The target was the acyl-coenzyme A thioesterase THEM4 from a Pseudomonadota bacterium.

Target sequence: MLVNDDACFACGKRNPDGLRLEFSYTEDSRKAQTVFVPEKKHQGWQDIVHGGIILTLLDETMAKAAVRNGYTVLTGQIEARFKAPARVQEKLYCEAEVTEVKRSIVYARSSVSTESGLVIAEATAKMVIAKQSSALPELRS

Starting minibinder sequence: DLEIEVDQGTFLWRDKGKTYIVRTFLWESKKGRYSMSAGLYDEEGDLIERYFEKRLKIENGKYVFKNAPPLLAKALKAVLN

The two are predicted to dock like this:
């Protein structure tokens, strides 16, 4: 069983070292969205946001789009194209949507852009619909 | 209109000797409307039914699941109502 303990690096409210992303969702369930302002601690090269942080935004937002549509998922494959550097302190907008669900795989796409509309990166993912097991050591039925 | 996640739940539910897992996610709009997604998992751990309610309604103090698949609707009534 997958358990949320609020310690997720991306969205966990109890993770002091995490990004603490907050998500919003369109009413038609098509998009999940987040806004993030990178800090100095998220840099790779001086004042340039580490590509892994950008990838974390892309990945988590796609997972949230899946949840919005009723699918709890684990990322099986992610493919990203980085189009421009993102700067520390520059507000980033990330959005994602589910593009297809086939068998046990949820397909999604996402993008990160600046307030001016510059696309920083785009990604697609194949996300596996996670099995849920009742065999937890301390779970009561 | 934009919505935010305001709750999530994971429940065990037994029906006719079988054990299921129900996962729920609840969202709220700025205007105070609620939406919900849910998944029902069988004893093998596979997702067998899913559901999204754009406008979750309450009647007589209980949630209404009019568009949910029947087994999931039964589970949701048991674990949320």
């Amino acid at each position: 069983m997958l358990v949320n303990d609020d310690a997720c690096f991306a969205c966990g409210k109890r993770n002091p070292d995490g990004l603490r992303l907050e998500f919003s969702y369109t009413e038609d369930s098509r998009k999940a969205q987040t806004v993030f302002v990178p800090e100095k601690k998220h840099q790779g090269w001086q004042d340039i946001v580490h590509g892994g942080i950008i990838l974390t935004l892309l990945d988590e937002t796609m997972a949230k789009a899946a949840v919005r549509n009723g699918y709890t998922v684990l990322t099986g494959q992610i493919e990203a194209r980085f189009k421009a550097p993102a700067r520390v302190q520059e507000k980033l907008y990330c959005e994602a949507e589910v593009t297809e669900v086939k068998r046990s795989i949820v397909y999604a796409r996402s993008s990160v852009s600046t307030e001016s509309g510059l696309v920083i990166a785009e990604a697609t993912a194949k996300m596996v619909i996670a099995k849920q097991s009742s065999a937890l050591p301390e779970l009561r039925s | 209109d934009l919505e935010i996640e305001v709750d999530q739940g994971t429940f065990l539910w037994r029906d006719k000797g079988k054990t299921y897992i129900v996962r729920t996610f609840l969202w709220e709009s700025k205007k105070g409307r609620y939406s919900m997604s849910a998944g029902l998992y069988d004893e093998e751990g596979d997702l067998i039914e899913r559901y999204f309610e754009k406008r979750l309604k309450i009647e007589n103090g209980k949630y209404v699941f009019k568009n949910a698949p029947p087994l999931l609707a039964k589970a949701l009534k048991a674990v949320l109502n």

All structures and effects on binding described here were computed, and none has been tested by experiment.

The mutation W27->Y, in the binder's second strand, likely favored complex formation by a wide margin. Tryptophan had packed against target Y25, V67 and R68, and tyrosine kept Y25 and R68 while giving up V67. Elsewhere, binder L12 gained contact with target P137, and binder R23 with target T72. The smaller ring may have let the binder settle more closely. This design became the parent.

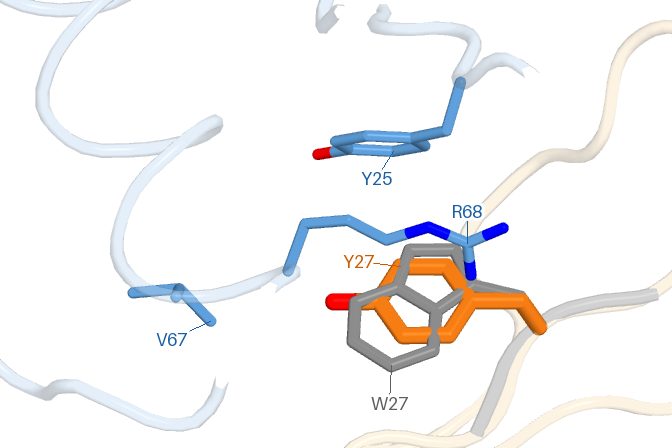
W27->Y near target Y25, V67 and R68, with the old side chain in gray, the new one in orange and target residues in blue. These views use one predicted model apiece and draw its polar contacts as dashes; the text counts only contacts that most of the models share.

When S37->D was introduced into the parent's third strand, predicted binding declined sharply. Serine had hydrogen-bonded to the backbone of target V67, whereas the aspartate design could not be placed reliably on the target. A carboxylate cannot donate a hydrogen bond and is costly to bury, which may explain the loss.

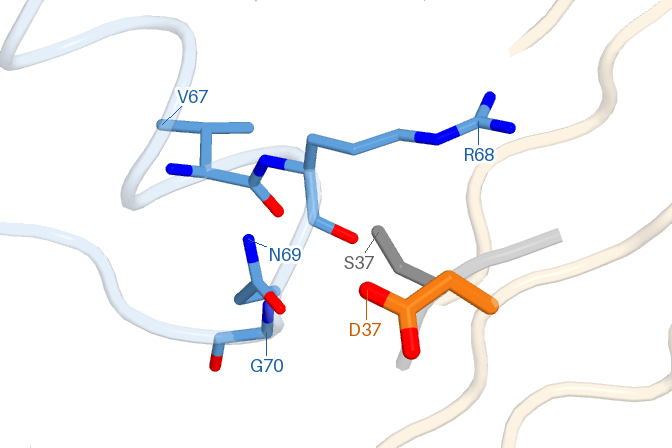
S37->D near target V67, R68, N69 and G70.

According to the structural model, R23->K and E44->M together increased binding. In the second strand, lysine still lay against target T72 and Q132 but lacked arginine's hydrogen bonds to them and to the backbone of target L2. Loop position 44 only grazed target K131 with either side chain. These contacts did not explain the gain, but both mutations were carried forward.

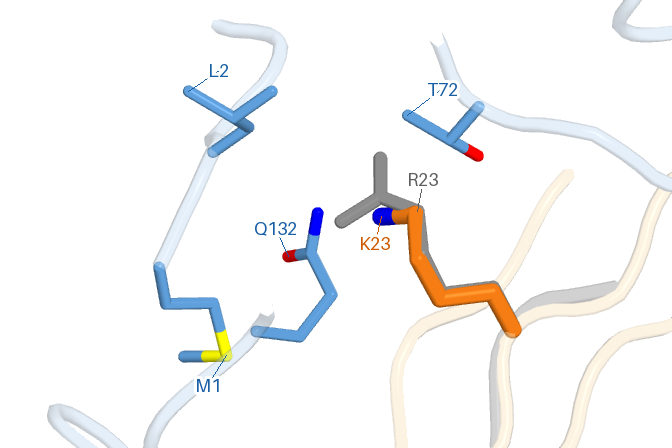
R23->K near target M1, L2, T72 and Q132.

In terms of binding the target, I4->T presumably left the binder on par with the parent, and it was not retained. Isoleucine, in the first strand, had brushed target F23, S24 and Y25, and threonine brushed F23 and Y25. Both side chains are beta-branched and suit a strand, and such light contact apparently did not require hydrophobicity.

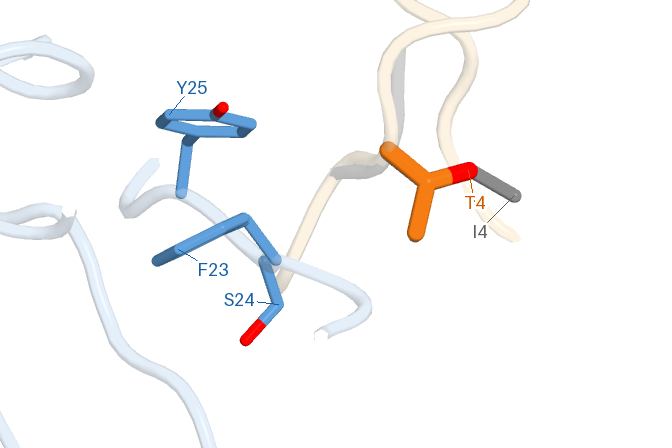
I4->T near target F23, S24 and Y25.

The binder's first strand was altered by Q8->K, and its predicted grip was thereby loosened. Glutamine had rested on target N4, while lysine made only glancing contact with N4 and D6 and formed no salt bridge. Binder I21 also lost contact with target M1, suggesting a poorer fit along the target's N-terminus.

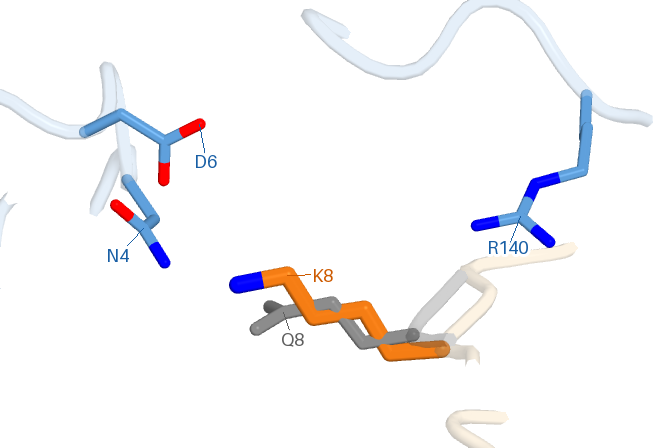
Q8->K near target N4, D6 and R140.

The computed effect of E5->L on binding was detrimental. Either side chain at this first-strand position merely skimmed target Y25, so leucine found little surface to bury. Binder Q8 also came away from target N4, which may have contributed.

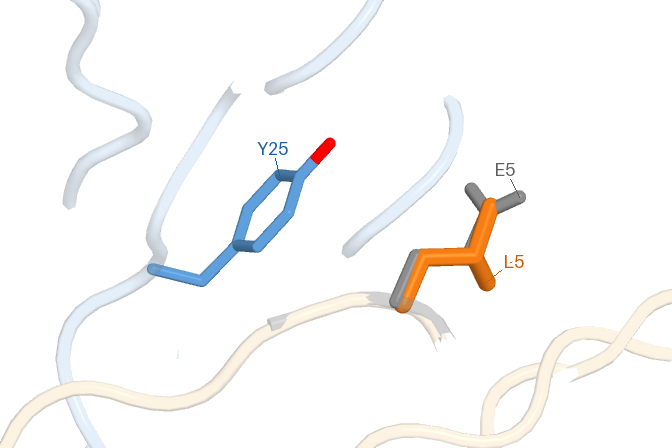
E5->L near target Y25.

Y27->D likely disfavored complex formation strongly. The parent's tyrosine lay against target Y25 and R68, and with aspartate no dependable complex emerged. Although an acid might pair with R68, this site appeared to need the broad surface of a ring.

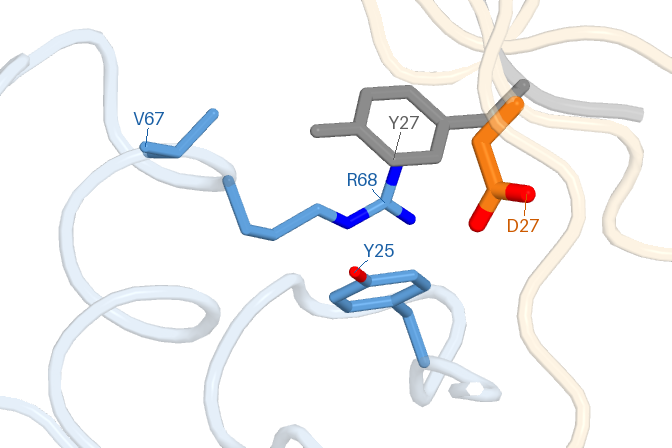
Y27->D, overlaid on the parent's pose, near target Y25, V67 and R68.

When I21->L and Y41->Q were introduced into the second and third strands, modeled binding fell steeply. Leucine kept target M1 and Q132 but lost S133. Glutamine replaced the tyrosine's packing on target Q132 with hydrogen bonds to that residue and the backbone of target A130. Binder K23 lost its packing on Q132, and binder G45 its backbone hydrogen bond to it. The new polar contacts seemingly could not make up for the disturbed fit around Q132, although neither mutation was tested alone.

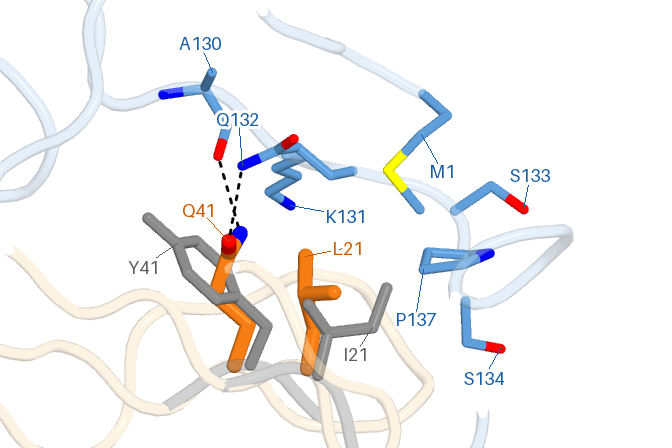
I21->L and Y41->Q near target M1, A130 to S134 and P137.

According to the model, S37->N decreased binding. The hydrogen bond from position 37 moved from the backbone of target V67 to that of R68. Binder S35 lost its own bond to R68, while binder F52 and K54 parted from target S29 and E27, respectively. Asparagine can donate a hydrogen bond, but its extra bulk probably shifted the sheet.

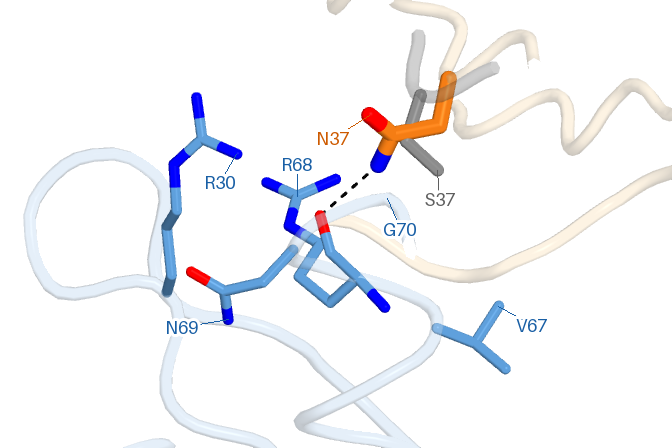
S37->N near target R30 and V67 to G70.

The combination of L2->E, L12->A, R33->Y and G45->P presumably made the binder far inferior to the parent. In the first strand, glutamate kept target S24 but lost T26, while alanine gained packing on target L139 and a backbone hydrogen bond to target R140. Tyrosine removed the third strand's salt bridge to target E27, though binder K54 formed one instead. Proline, which has no backbone NH, lay against target K131 to S133 without glycine's hydrogen bond to Q132. Any of these losses could have contributed.

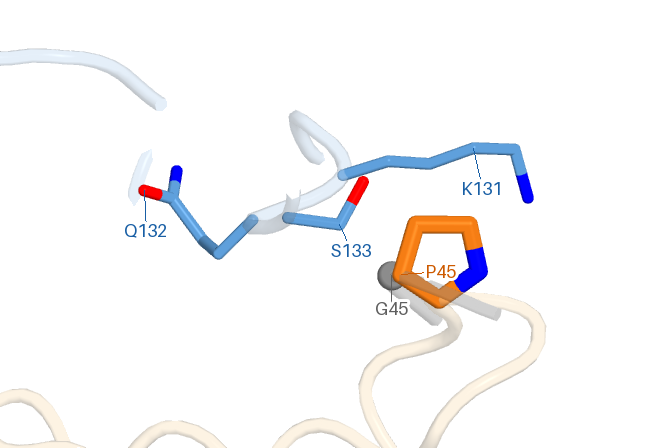
G45->P near target K131, Q132 and S133.

The binder was next altered by D7->Q, Q8->K, G39->N and G45->T, and its predicted grip was greatly loosened. No credible binding arrangement was found. In the parent, D7 had no lasting target contact, Q8 rested on target N4, G39 grazed target G70, and G45 bonded to the backbone of target Q132. Q8->K had already been unfavorable alone, and side chains at the former glycines may have added crowding or strain.

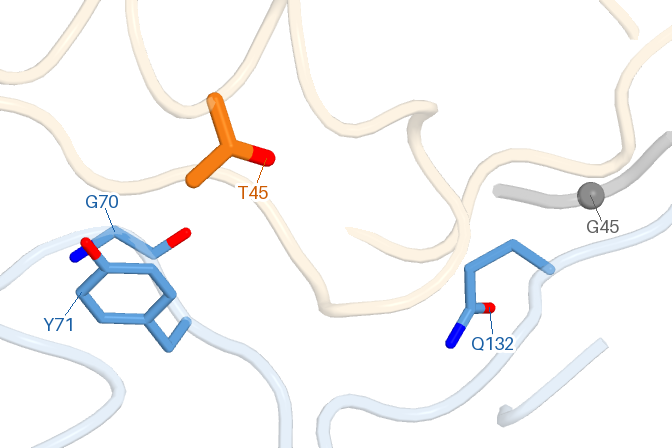
G45->T, overlaid on the parent's pose, near target G70, Y71 and Q132.

The joint effect of I4->T, Q8->K, M44->E and R50->G on computed binding was favorable. Threonine now packed on target S24, lysine again only skimmed target N4 and D6, and the restored E44 made a hydrogen bond through its backbone to target K131. In the fourth strand, glycine gave up arginine's packing on target Y71 and its hydrogen bonds to Y71 and the backbone of target N69. Binder I21 lost contact with target M1.

Since I4->T had been neutral alone and Q8->K unfavorable, the gain may have come from position 44, position 50 or the combination. This design became the parent, and its L12 and R14 paired through their backbones with the target's C-terminal segment.

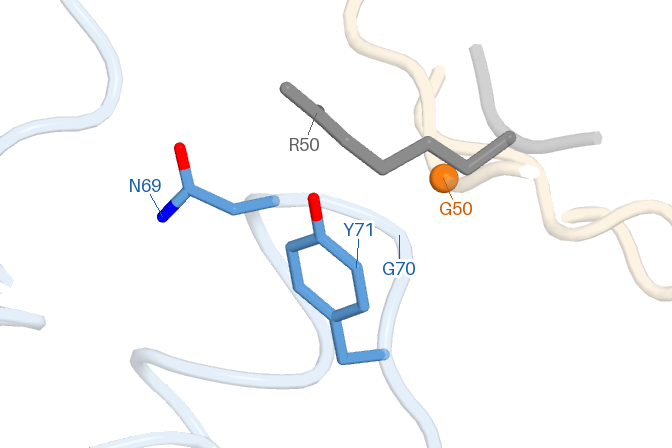
R50->G near target N69, G70 and Y71.

S37->Q likely disfavored complex formation severely. Serine had bonded to the backbone of target V67 and nestled against R68, whereas glutamine left the binder's placement uncertain. Together with the aspartate and asparagine designs, this suggested that the site had little room for anything larger than serine.

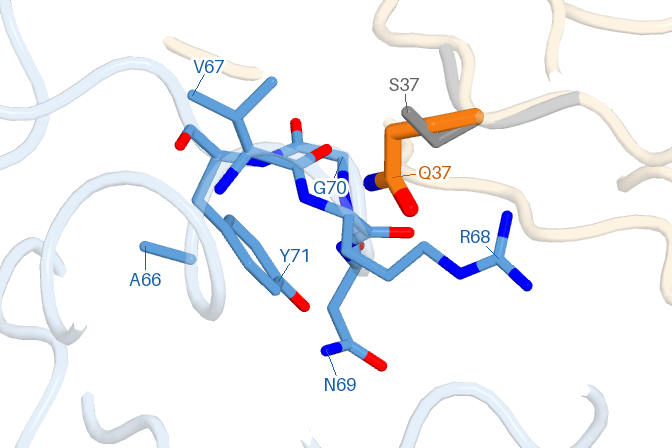
S37->Q, overlaid on the parent's pose, near target A66 to Y71.

When L2->N, L12->G, Y27->F and S37->Q were introduced together, predicted binding dropped sharply, and no reliable complex was obtained. The parent's L2 had covered target S24 and T26, its L12 target S134 and L139, and its Y27 target Y25 and R68. S37->Q had caused a similar outcome by itself, so the other mutations, including the conservative Y27->F, could not be judged.

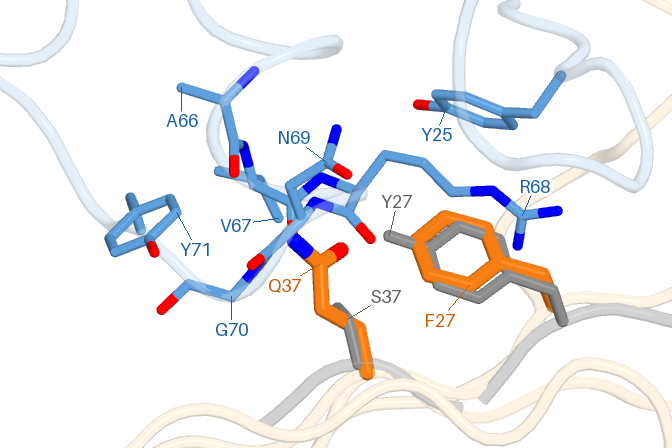
S37->Q and Y27->F, overlaid on the parent's pose, near target Y25 and A66 to Y71.

According to the structural model, R14->I in the first strand decreased binding. Arginine had shared a backbone hydrogen bond with target R140, while isoleucine made no persistent contact. The side chain may therefore have influenced how well the backbones aligned.

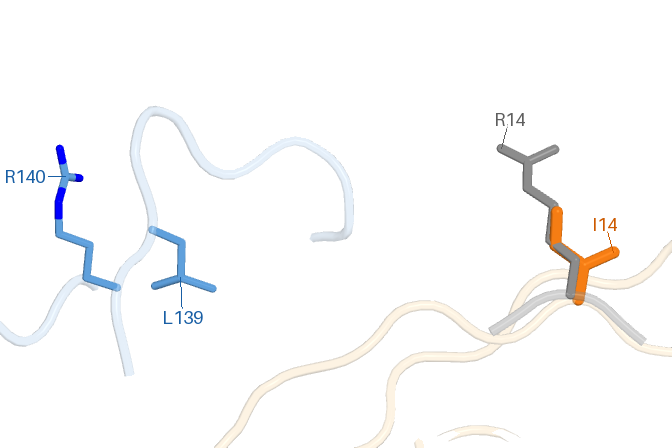
R14->I near target L139 and R140.

In terms of binding, W13->Y presumably left the binder level with the parent, and it was not adopted. Tryptophan, also in the first strand, had touched target S141, and tyrosine lost this contact. Packing on the target's terminal residue seemed to matter little.

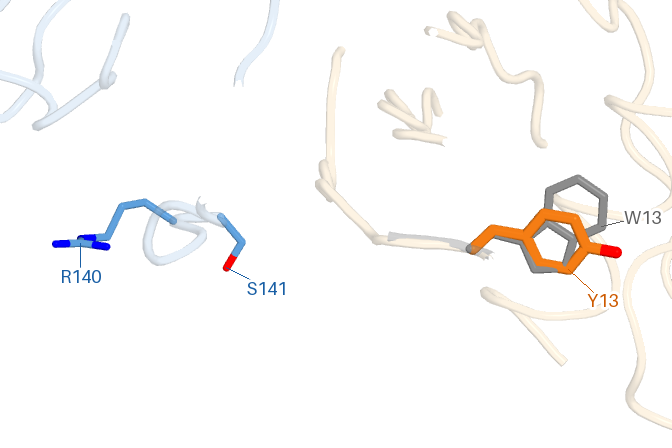
W13->Y near target R140 and S141.

The binder was altered by Y27->D and E44->L, which greatly weakened its modeled grip. The parent had offered a ring to target Y25 and R68 and a backbone hydrogen bond from E44 to target K131, but the new design had no well-defined position on the target. Y27->D alone had done the same in an earlier parent and was probably sufficient here.

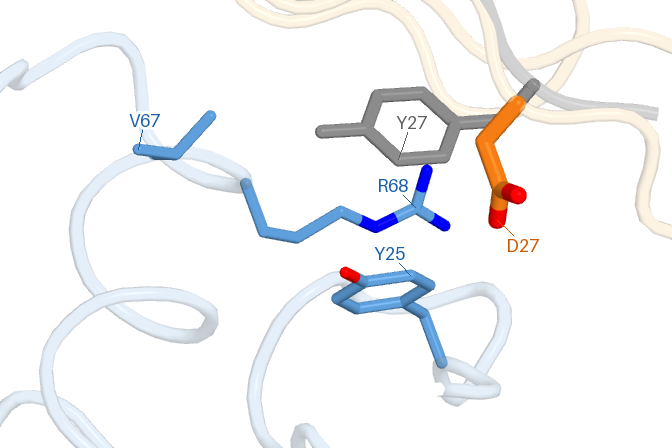
Y27->D, overlaid on the parent's pose, near target Y25, V67 and R68.

The effect of Y51->F on predicted binding was neutral, and the parent was kept. Both rings at this fourth-strand position only brushed target N69 and G70, so the hydroxyl appeared dispensable.

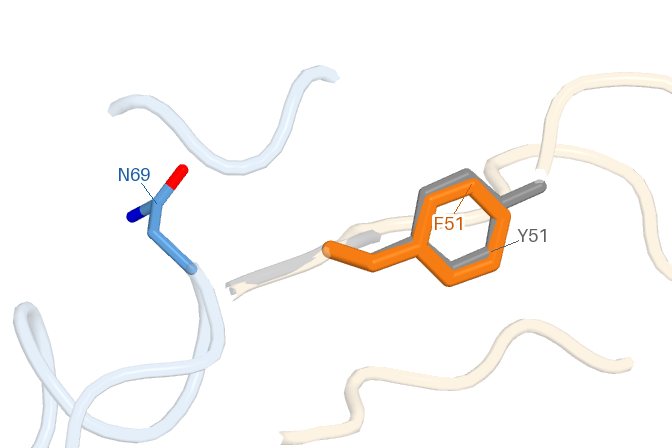
Y51->F near target N69.

E3->Q and K23->N together likely disfavored complex formation to a large degree. Glutamine kept the first strand's backbone pairing with target Y25 and removed a like-charge approach to target E27. However, it lost the packing on E27 and reduced the salt bridge with target R68 to a hydrogen bond. The shorter asparagine bonded to target Q132 but no longer packed on it or on target T72. Either mutation could have been responsible.

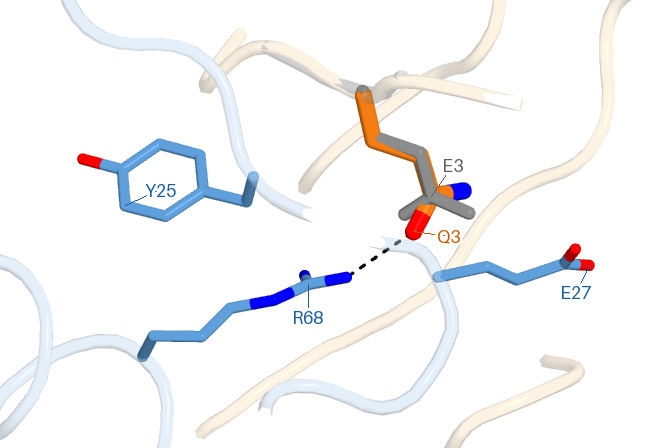
E3->Q near target Y25, E27 and R68.

The best design overall carried I4->T, Q8->K, R23->K, W27->Y and R50->G. It was predicted to bind far better than the starting design, with a confidently modeled interface.

Its sequence was: DLETEVDKGTFLWRDKGKTYIVKTFLYESKKGRYSMSAGLYDEEGDLIEGYFEKRLKIENGKYVFKNAPPLLAKALKAVLN

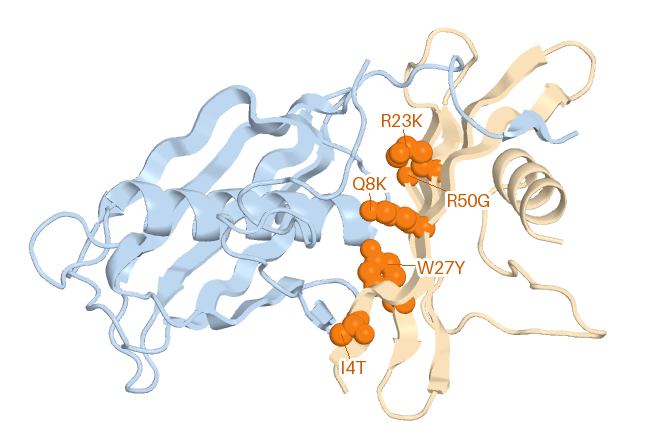
The complete final complex, with the target in pale blue, the binder in pale orange and side chains that differ from the start as orange spheres.

The predictions favored a binder whose sheet fitted closely around target Y25, V67 and R68. The clearest preferences were for an aromatic ring at binder position 27, with tyrosine ahead of tryptophan, and a small hydrogen-bonding serine at 37. Aspartate at either position, and larger amides at 37, were best avoided. Binder R14 was preferred to isoleucine where the first strand met target R140, and E5 to leucine.

Evidence from combined mutations also supported keeping binder E3 and R33 as charge partners for target R68 and E27, respectively, and hydrophobic L2 against target S24 and T26. Around target Q132, it favored binder I21, a long side chain such as lysine at 23, aromatic Y41 and glycine at 45. Binder positions 4, 13 and 51 tolerated the substitutions tried, while added hydrogen bonds that came at the expense of close packing brought no predicted benefit.